Scientist: The target is the copper chaperone CopZ from Clostridia, and the binder is an antibody Fv.

The target sequence: MANCCGGNNLENITLKVEGMACEHCKKAIEKELNNLDGVDKAEVELSKGQVDVSFNPDRVTKEDLVNAITEAGYQVR

The starting design: VH: QVQLQESGPGLVKPSETLSVTCTVSGGPVIEYRTTLGWIRQPPGKGLEWIGSINHYGITFYNPSLKSRVTISVDTSKNQFSLKLSSVTAADTAVYYCARHRRGRRGKGSPSPNKLKEHWGQGTLVTVSS VL: DIQMTQSPSTLSASVGDSVTITCRASQSILSFLAWYQQKPGKAPKLLIYKASTLQSGVPSRFSGSGSGTEFTLTISSLQPDDFATYYCQQKLDIPRTFGQGTKLEIK

A model of the two together, with the target as the first chain:
């Protein structure tokens, strides 16, 4: 088994975001996150007020994800 | 080089609407990854965050002021504005505008992820009869 | 609202000293803290963001550290230009609250 052939190992995180009320907010947050180097996929679930992010932790951190959201003006729980 | 300058009324009567405009030069008022903000400082006191508007047009307000505050952008004049309704003496302050722009840490960008931030010089608005 | 408490409120020091100003948050703000310098009659100037990242054009004698609820601004080898009021601001939560300020005075 080539467990050291290590390309990208992806992690998943769910972030609670206040103030996401509409499709416009969903598109904004998804765009901000998907533009980060190391993010594979970001999908907002408006009904739950959350975003699910798949990312490479060697290239982007949780705090980087939170920073992208807060610098856009939103609040992360 | 981006520069910001506030223009305000100087004096506003109680119960009226305070209006301050921030004019941006040296760049567009709003562009990708821009956030525009308003901050105030009562004379001799600390800083209070009023609110912001991002480049998507989404506004965020201090809950203590939320029912009285409107922030808007006029791209044709390269300006953004603050309106605060139903003012009292407690709203006397120096009003600052600020513009910050997030650096990129994204696909296809070699640039460092650096924040750019500019403030106006502030304008005093006094609420008095 | 997240409360930001600075200490000390006033700090006296001489040119050449090293000083530390503390900012404490009422709940964790991760590393989403900025430090500002303000001189009388002037707008605040950003010194440090994300707790420890030095803003472009700010001298390296300024440094920041901390995460969670406790943060420090350290100014080594004070210069005459450094005597001012310093504010921290948390940028995690709305409203983006400031500390009450620390006035750094010449001894």
């Amino acid at each position: 088994m080539a467990n050291c052939c290590g390309g990208n190992n992806l992690e998943n995180i769910t972030l609670k975001v206040e103030g996401m009320a509409c499709e416009h907010c969903k598109k904004a947050i998804e765009k901000e996150l998907n533009n980060l180097d190391g993010v594979d996929k970001a999908e907002v679930e408006l009904s739950k007020g959350q975003v699910d992010v798949s990312f490479n932790p060697d290239r982007v951190t949780k705090e980087d994800l939170v920073n992208a959201i807060t610098e856009a003006g939103y609040q992360v729980r | 080089q981006v520069q910001l300058q506030e223009s305000g009324p100087g004096l506003v009567k109680p119960s009226e609407t305070l209006s301050v405009t921030c004019t941006v030069s040296g760049g567009p008022v709003i562009e990708y990854r821009t956030t525009l903000g308003w901050i105030r400082q009562p004379p001799g006191k600390g800083l209070e965050w009023i609110g912001s508007i991002n480049h998507y047009g989404i506004t965020f307000y201090n809950p203590s002021l939320k029912s009285r505050v409107t922030i808007s952008v006029d791209t044709s004049k390269n300006q953004f504005s603050l309106k605060l309704s139903s003012v009292t003496a407690a709203d006397t302050a120096v009003y600052y505008c600020a513009r910050h722009r997030r650096g990129r840490r994204g696909k296809g960008s070699p640039s460092p992820n650096k924040l750019k931030e500019h403030w106006g010089q502030g304008t005093l608005v006094t609420v008095s009869s | 609202d997240i409360q930001m408490t600075q200490s000390p409120s006033t700090l006296s020091a001489s040119v050449g000293d090293s000083v530390t100003i503390t900012c404490r948050a009422s709940q964790s703000i991760l590393s989403f803290l900025a430090w500002y310098q303000q001189k009388p009659g002037k707008a605040p100037k950003l010194l440090i963001y994300k707790a420890s990242t030095l803003q472009s054009g700010v001298p390296s004698r300024f440094s920041g550290s901390g995460s969670g609820t406790e943060f420090t601004l350290t100014i080594s080898s004070l210069q005459p230009d450094d005597f001012a009021t310093y504010y921290c601001q948390q940028k995690l939560d709305i409203p983006r609250t400031f500390g009450q300020g620390t006035k750094l005075e010449i001894k």

How does the antibody sit?

Colleague: All the structures and outcomes here come from computation, with nothing measured in an experiment. H: and L: mark the antibody's heavy and light chains, and target residues have no prefix. Numbering is sequential along each chain and follows no antibody scheme.

The Fv covers two target helices and the adjoining loops. H:Y56 and H:I58 lie along the first helix, between H24 and E32, and H:F60 rests on G73 and Y74. H:T35 and H:N54 hydrogen-bond to the backbone of E71 and A72. L:F32 meets the second helix, while L:R96 bonds to the backbone of T70, G73 and Y74. This design is our first template, meaning the best so far, on which each variant is built.

Scientist: What does H:G106Y/L:S31E/L:L92G do?

Colleague: Computed binding goes down sharply, and no reliable pose emerges. L:S31 hydrogen-bonds to E63 in the template, so a glutamate there may be repelled. The tyrosine also adds bulk near N35 and D37, and the glycine removes a side chain that grazes the target. Their effects can't be separated.

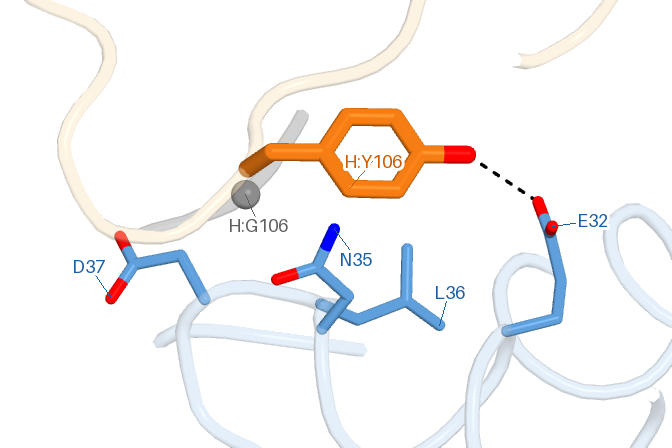
H:G106Y near target N35, L36 and D37, with the old side chain gray, the new one orange and target residues blue. These views use one predicted model apiece and draw its polar contacts as dashes; the text follows the consensus of the predictions, so the two can differ.

Scientist: And H:H100R/H:R104N/L:D93L?

Colleague: It outperforms the template in silico and replaces it. H:H100 only brushes E71, whereas the longer, positively charged arginine forms a salt bridge with it. L:L93 still lies against Q75, but gives up the aspartate's hydrogen bond there and its salt bridge to R77. Neither residue at H:104 makes steady contact. The E71 bridge is a plausible source of the gain, though it isn't tested alone.

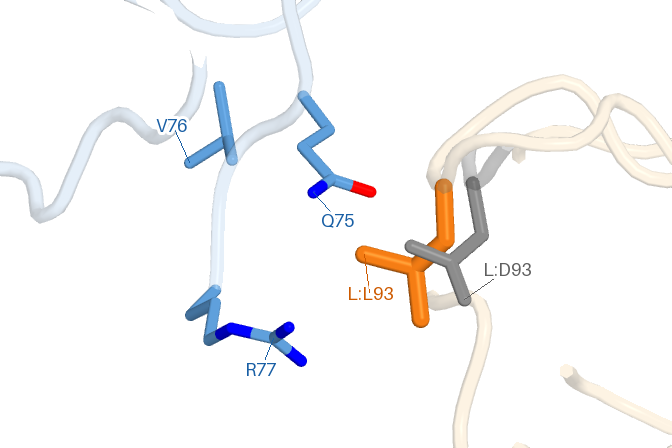
L:D93L beside target Q75, V76 and R77.

Scientist: How about H:F60W/H:R100K/L:L93Y?

Colleague: That variant underperforms badly in silico. Lysine keeps the E71 bridge, tyrosine stays against Q75, and tryptophan adds contact with G19 and a bond to the G73 backbone. Elsewhere, H:T35 loses its bond to E71 and H:I58 leaves C25. Perhaps the larger ring unsettles its neighbours.

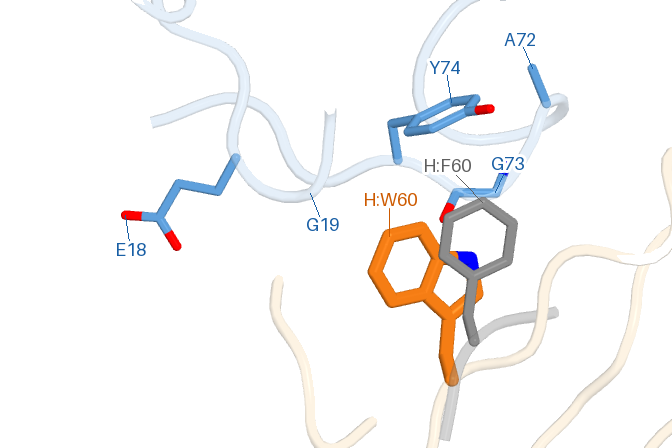
H:F60W with target G19, G73 and Y74.

Scientist: What happens with H:F60Y/H:R105F/L:L93P?

Colleague: Computed binding goes down. The tyrosine bonds to the backbone of E18 and Q75, but the antibody shifts, and the bonds from H:T35 to E71 and H:N54 to A72 disappear. H:F105 can't reproduce the arginine's salt bridge to D64 or its bond to the R59 backbone, and the proline hardly reaches Q75.

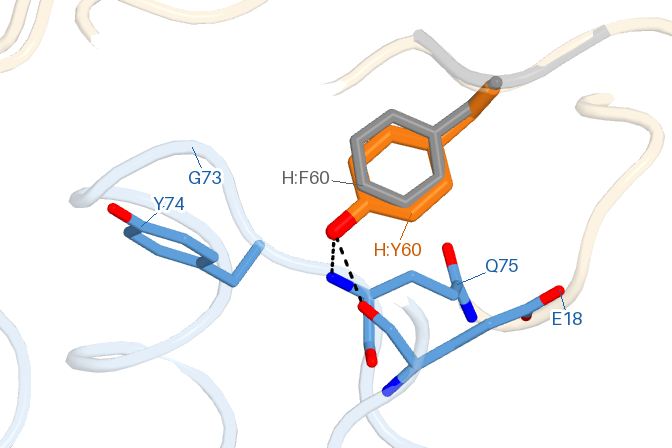
H:F60Y near target E18, Y74 and Q75, with the old binder laid onto the new pose.

Scientist: What about H:R102H alone?

Colleague: Computed binding goes up, making this the template. The arginine bridges to E32 and lies against A68 and E71, and histidine keeps only the E71 contact. Further along the loop, however, H:N104 now meets L36, and H:R105 forms a salt bridge with D37. The more compact residue may let CDR-H3 settle better against the target.

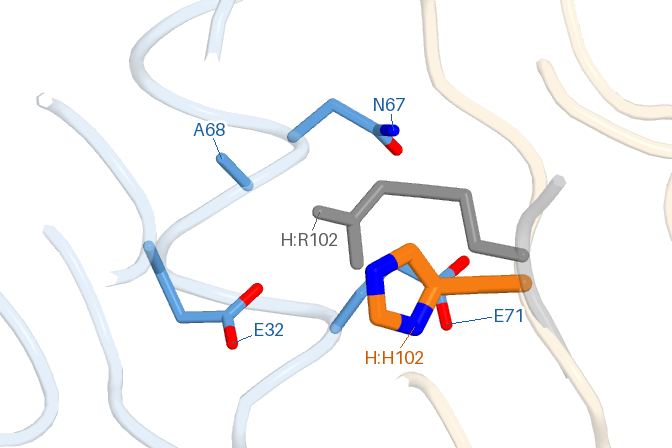
H:R102H among target E32, A68 and E71.

Scientist: How does H:Y56T/H:I58R/L:L30F fare?

Colleague: It underperforms by a wide margin in silico, with no dependable pose. Threonine is probably too short to replace the tyrosine across A28, K31 and E32, and arginine brings a long, charged chain to the H24 and C25 patch. L:L30 only skims V66 in the template. Any of the three changes could contribute.

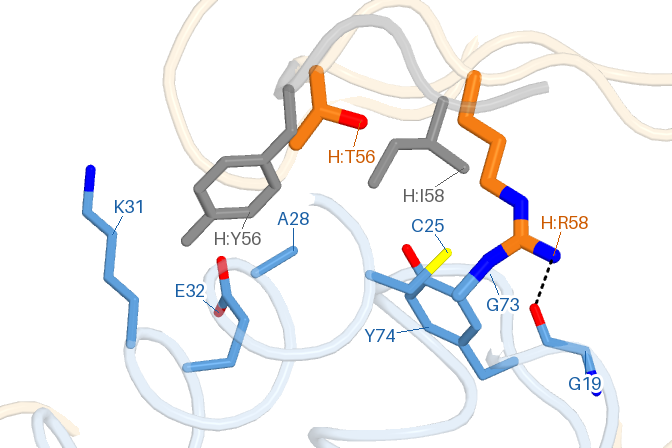
H:I58R and H:Y56T with target C25, A28, K31 and E32.

Scientist: And H:N54S/H:R105Y/L:Q27Y?

Colleague: Computed binding drops steeply. Serine preserves the bond to the A72 backbone, and L:Q27 has only a faint contact with R77 to lose. H:Y105 leans on L36, giving up the arginine's salt bridge and backbone bond with D37. That may be costly, as may the accompanying losses at H:T35, H:Y56 and H:I58.

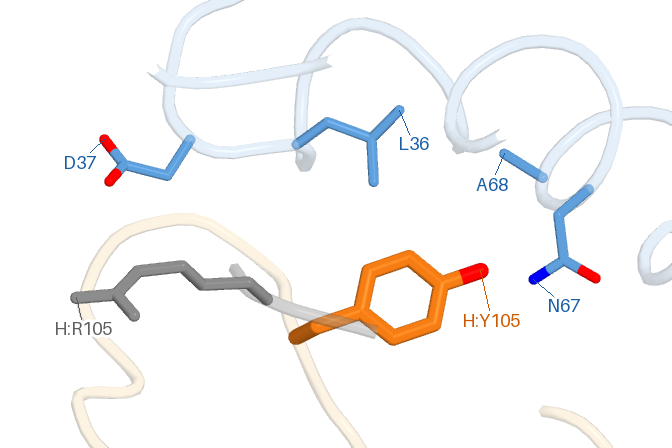
H:R105Y beside target L36 and D37.

Scientist: What does H:Y32F do?

Colleague: Computed binding is essentially level, so the template stays. The tyrosine hydrogen-bonds to N35, while phenylalanine simply rests against it. The hydroxyl appears dispensable.

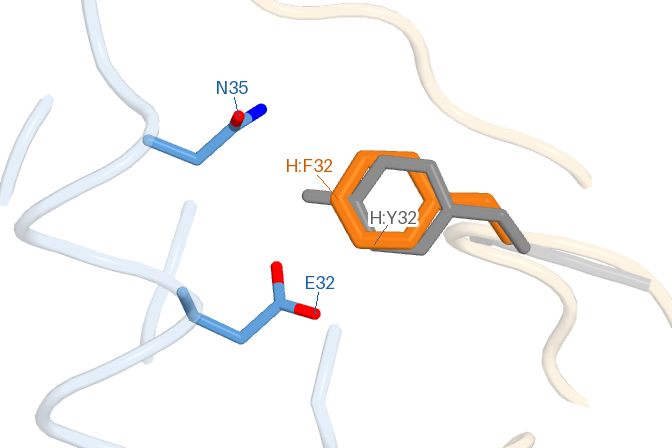
H:Y32F near target E32 and N35.

Scientist: And L:R96F?

Colleague: Here computed binding goes down a long way. Arginine donates hydrogen bonds to the backbone of T70, G73 and Y74, where the second helix ends. The phenyl ring has no donors and lies against Q75 instead. The antibody moves, breaking the bonds from H:T35 to E71 and H:N54 to A72. Since this is a single change, it suggests that the arginine helps position the whole Fv.

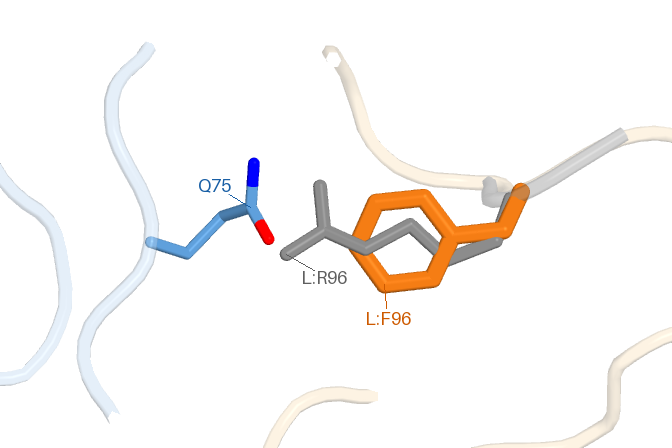
L:R96F beside target Q75, with the old binder laid onto the new pose.

Scientist: What comes of H:F60L/H:H102N/H:R105S?

Colleague: It underperforms in silico. Leucine touches only G73, where phenylalanine spans A72 to Y74. Asparagine hardly reaches E71, and serine loses the hold on D37. All three side chains are smaller, and together they seem to cover too little of the target.

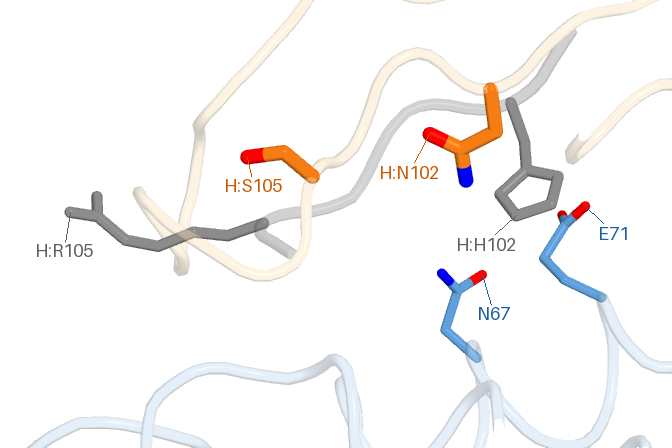
H:R105S and H:H102N with target N67 and E71, the old binder laid onto the new pose.

Scientist: How about H:F60W/L:F32Y/L:K50Y?

Colleague: Computed binding falls heavily, and the complex has no trustworthy pose. In the template, H:F60 fits against A72 to Y74, L:F32 lies on E63, V66 and N67, and L:K50 grazes N67. Bulkier residues might crowd these surfaces, but there are no new contacts to check that against.

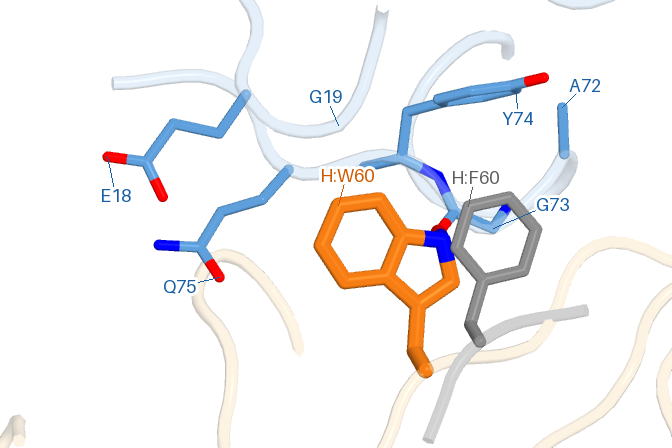
H:F60W near target A72, G73, Y74 and Q75.

Scientist: What about H:I58L?

Colleague: Computed binding goes down. Both isomers touch H24 and C25, so the contacts don't explain it. Isoleucine's branch close to the backbone may suit the local shape better.

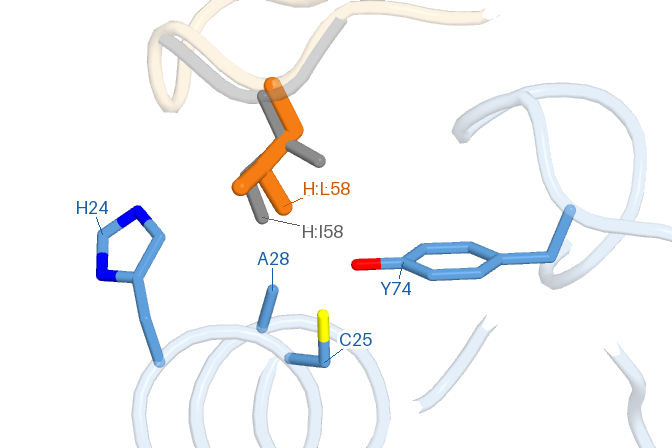
H:I58L with target H24, C25, A28 and Y74.

Scientist: And H:R100T/L:S31G/L:R96K?

Colleague: This one underperforms the template in silico. Threonine loses the E71 salt bridge, and glycine loses the E63 hydrogen bond. Lysine bonds to Q75 in place of the backbone at T70, G73 and Y74, and the pose moves. Positive charge alone seems unable to reproduce what arginine's broad, forked tip does, although the other changes cloud the comparison.

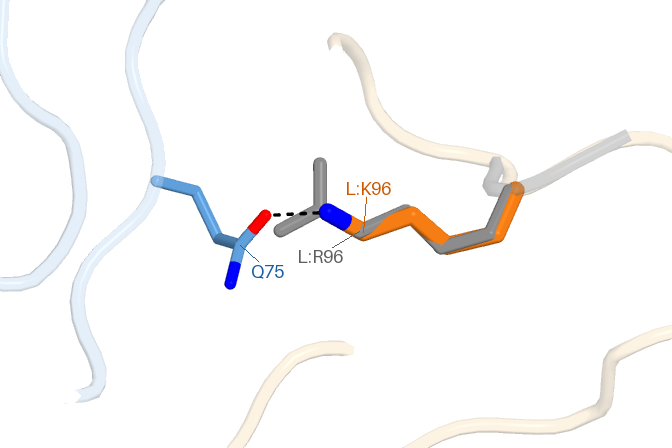
L:R96K beside target Q75, with the old binder laid onto the new pose.

Scientist: What happens with H:K107N/L:F32W/L:R96Y?

Colleague: Computed binding goes far down, with no convincing pose. The template's H:K107 bonds to the backbone of N34, N35 and V39 and lies against L36. This variant shortens that residue, enlarges the ring on the second helix and removes L:R96. Given L:R96F, losing the arginine could be enough.

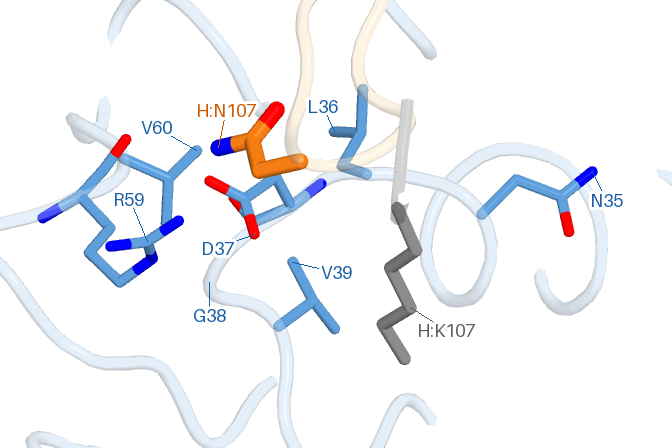
H:K107N near target N35, L36 and V39, with the variant laid onto the template's pose.

Scientist: How does H:T34V/H:G106L/H:S111K fare?

Colleague: It outperforms the template in silico and is carried forward. Leucine rests against N35, which glycine only skims. H:K107 also gains contact with N34, and H:I58 with Y74. H:34 and H:111 make no steady contact before or after. Fuller packing at the end of the first helix may explain the gain, though those two changes could act indirectly.

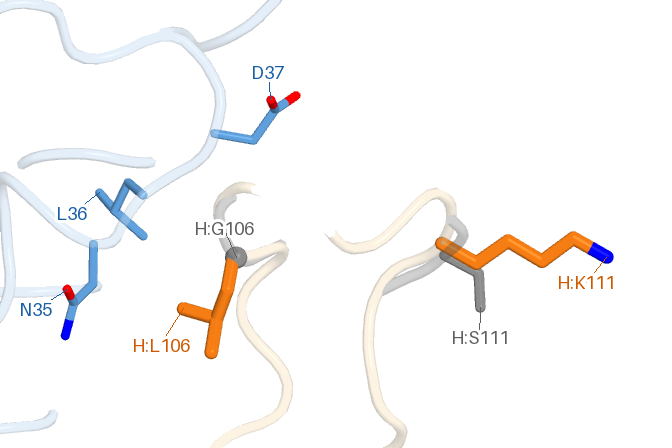
H:G106L and H:S111K with target N35, L36 and D37.

Scientist: What does H:N104Q/L:S31R/L:K50Q do?

Colleague: Computed binding holds about steady, and the template is kept. H:Q104 retains the contacts with L36 and N67 and reaches the backbone of D64 and A68. L:R31 turns the E63 hydrogen bond into a salt bridge, and L:Q50 bonds to N67. These extra polar contacts may only repay the cost of shedding water and ordering flexible side chains.

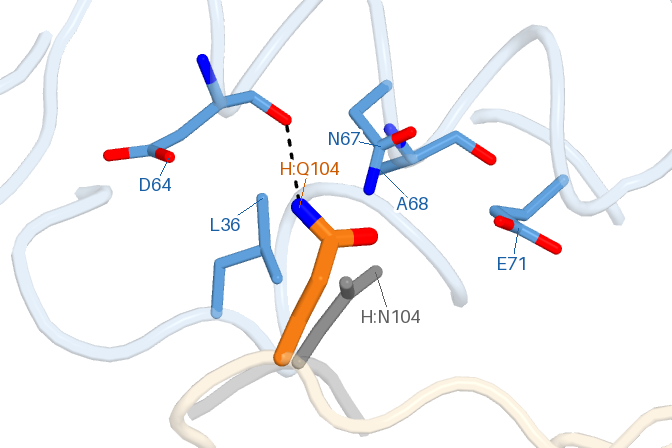
H:N104Q among target L36, D64, N67 and A68.

Scientist: And H:Y56H/H:N104V/H:L106Y?

Colleague: In silico it underperforms severely. Histidine touches H24 and A28 but lacks the tyrosine's reach to K31 and E32. Valine stays on L36 but can't hydrogen-bond to N67, while H:Y106 lies on N35 as leucine does. The losses at H:56 and H:104 look the likelier causes.

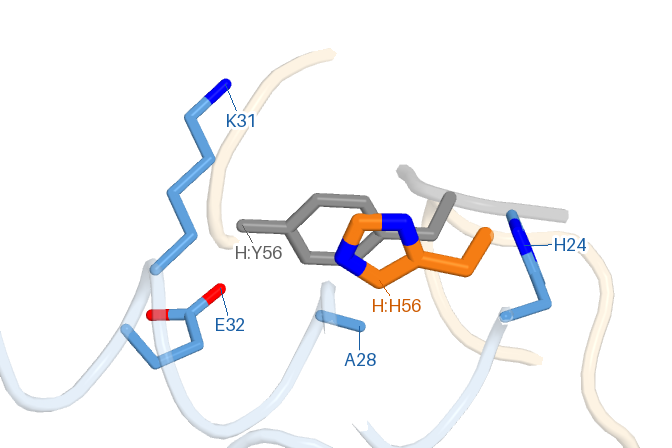
H:Y56H with target H24, A28, K31 and E32.

Scientist: What about H:Y32F/H:R101Q/H:H102R?

Colleague: Computed binding goes down. H:F32 hardly meets N35, and H:101 makes no steady contact either way. In this template H:H102 hydrogen-bonds to E32. Arginine makes that a salt bridge and adds a bond to the E71 backbone, yet H:N104 loses its bond to N67. Since H:Y32F alone is neutral and H:R102H alone helps, the returning arginine is the main suspect.

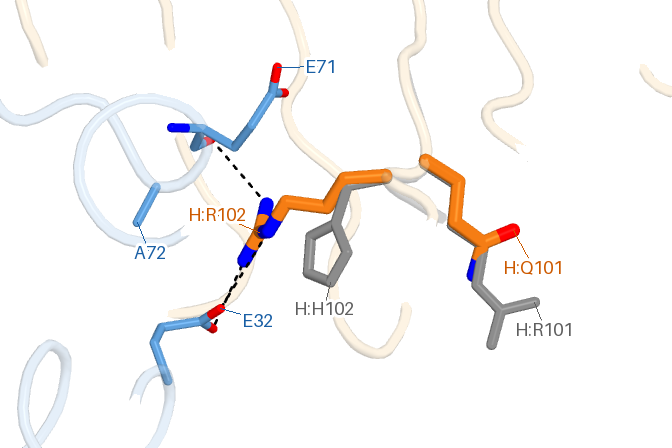
H:H102R and H:R101Q near target E32, E71 and A72.

Scientist: Which design is best overall?

Colleague: The one carrying H:T34V/H:H100R/H:R102H/H:R104N/H:G106L/H:S111K/L:D93L. It far outperforms the starting design in silico, and its interface is predicted with confidence.

Its sequence: VH: QVQLQESGPGLVKPSETLSVTCTVSGGPVIEYRVTLGWIRQPPGKGLEWIGSINHYGITFYNPSLKSRVTISVDTSKNQFSLKLSSVTAADTAVYYCARRRHGNRLKGSPKPNKLKEHWGQGTLVTVSS VL: DIQMTQSPSTLSASVGDSVTITCRASQSILSFLAWYQQKPGKAPKLLIYKASTLQSGVPSRFSGSGSGTEFTLTISSLQPDDFATYYCQQKLLIPRTFGQGTKLEIK

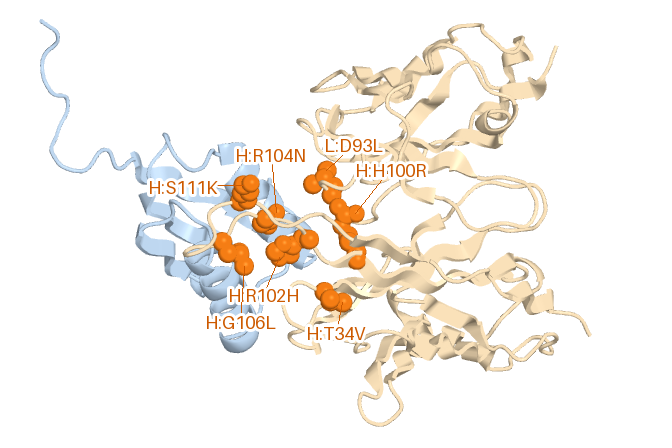
The whole final complex, with the target pale blue, the binder pale orange and side chains that differ from the start as orange spheres.

Scientist: So what does this target want from a binder?

Colleague: The predictions favor hydrogen bonds to the target backbone from T70 to Y74, supplied by arginine at L:96 with support from H:T35 and H:N54. Single changes also favor isoleucine over leucine at H:58, against H24 and C25, and histidine over arginine at H:102, beside E71.

Combined changes give softer evidence. They point to arginine at H:100 for E71, tyrosine at H:56 along the first helix, and phenylalanines at H:60 and L:32. Around N34 to D37, they favor a loop with a polar amide at H:104, arginine at H:105, leucine at H:106 and lysine at H:107.

The predictions argue against replacing L:R96, shortening H:Y56, resizing either phenylalanine or removing H:R105. They also give no reason to add contacts for their own sake, because variants that gain bonds locally while losing the backbone bond to E71 consistently underperform in silico.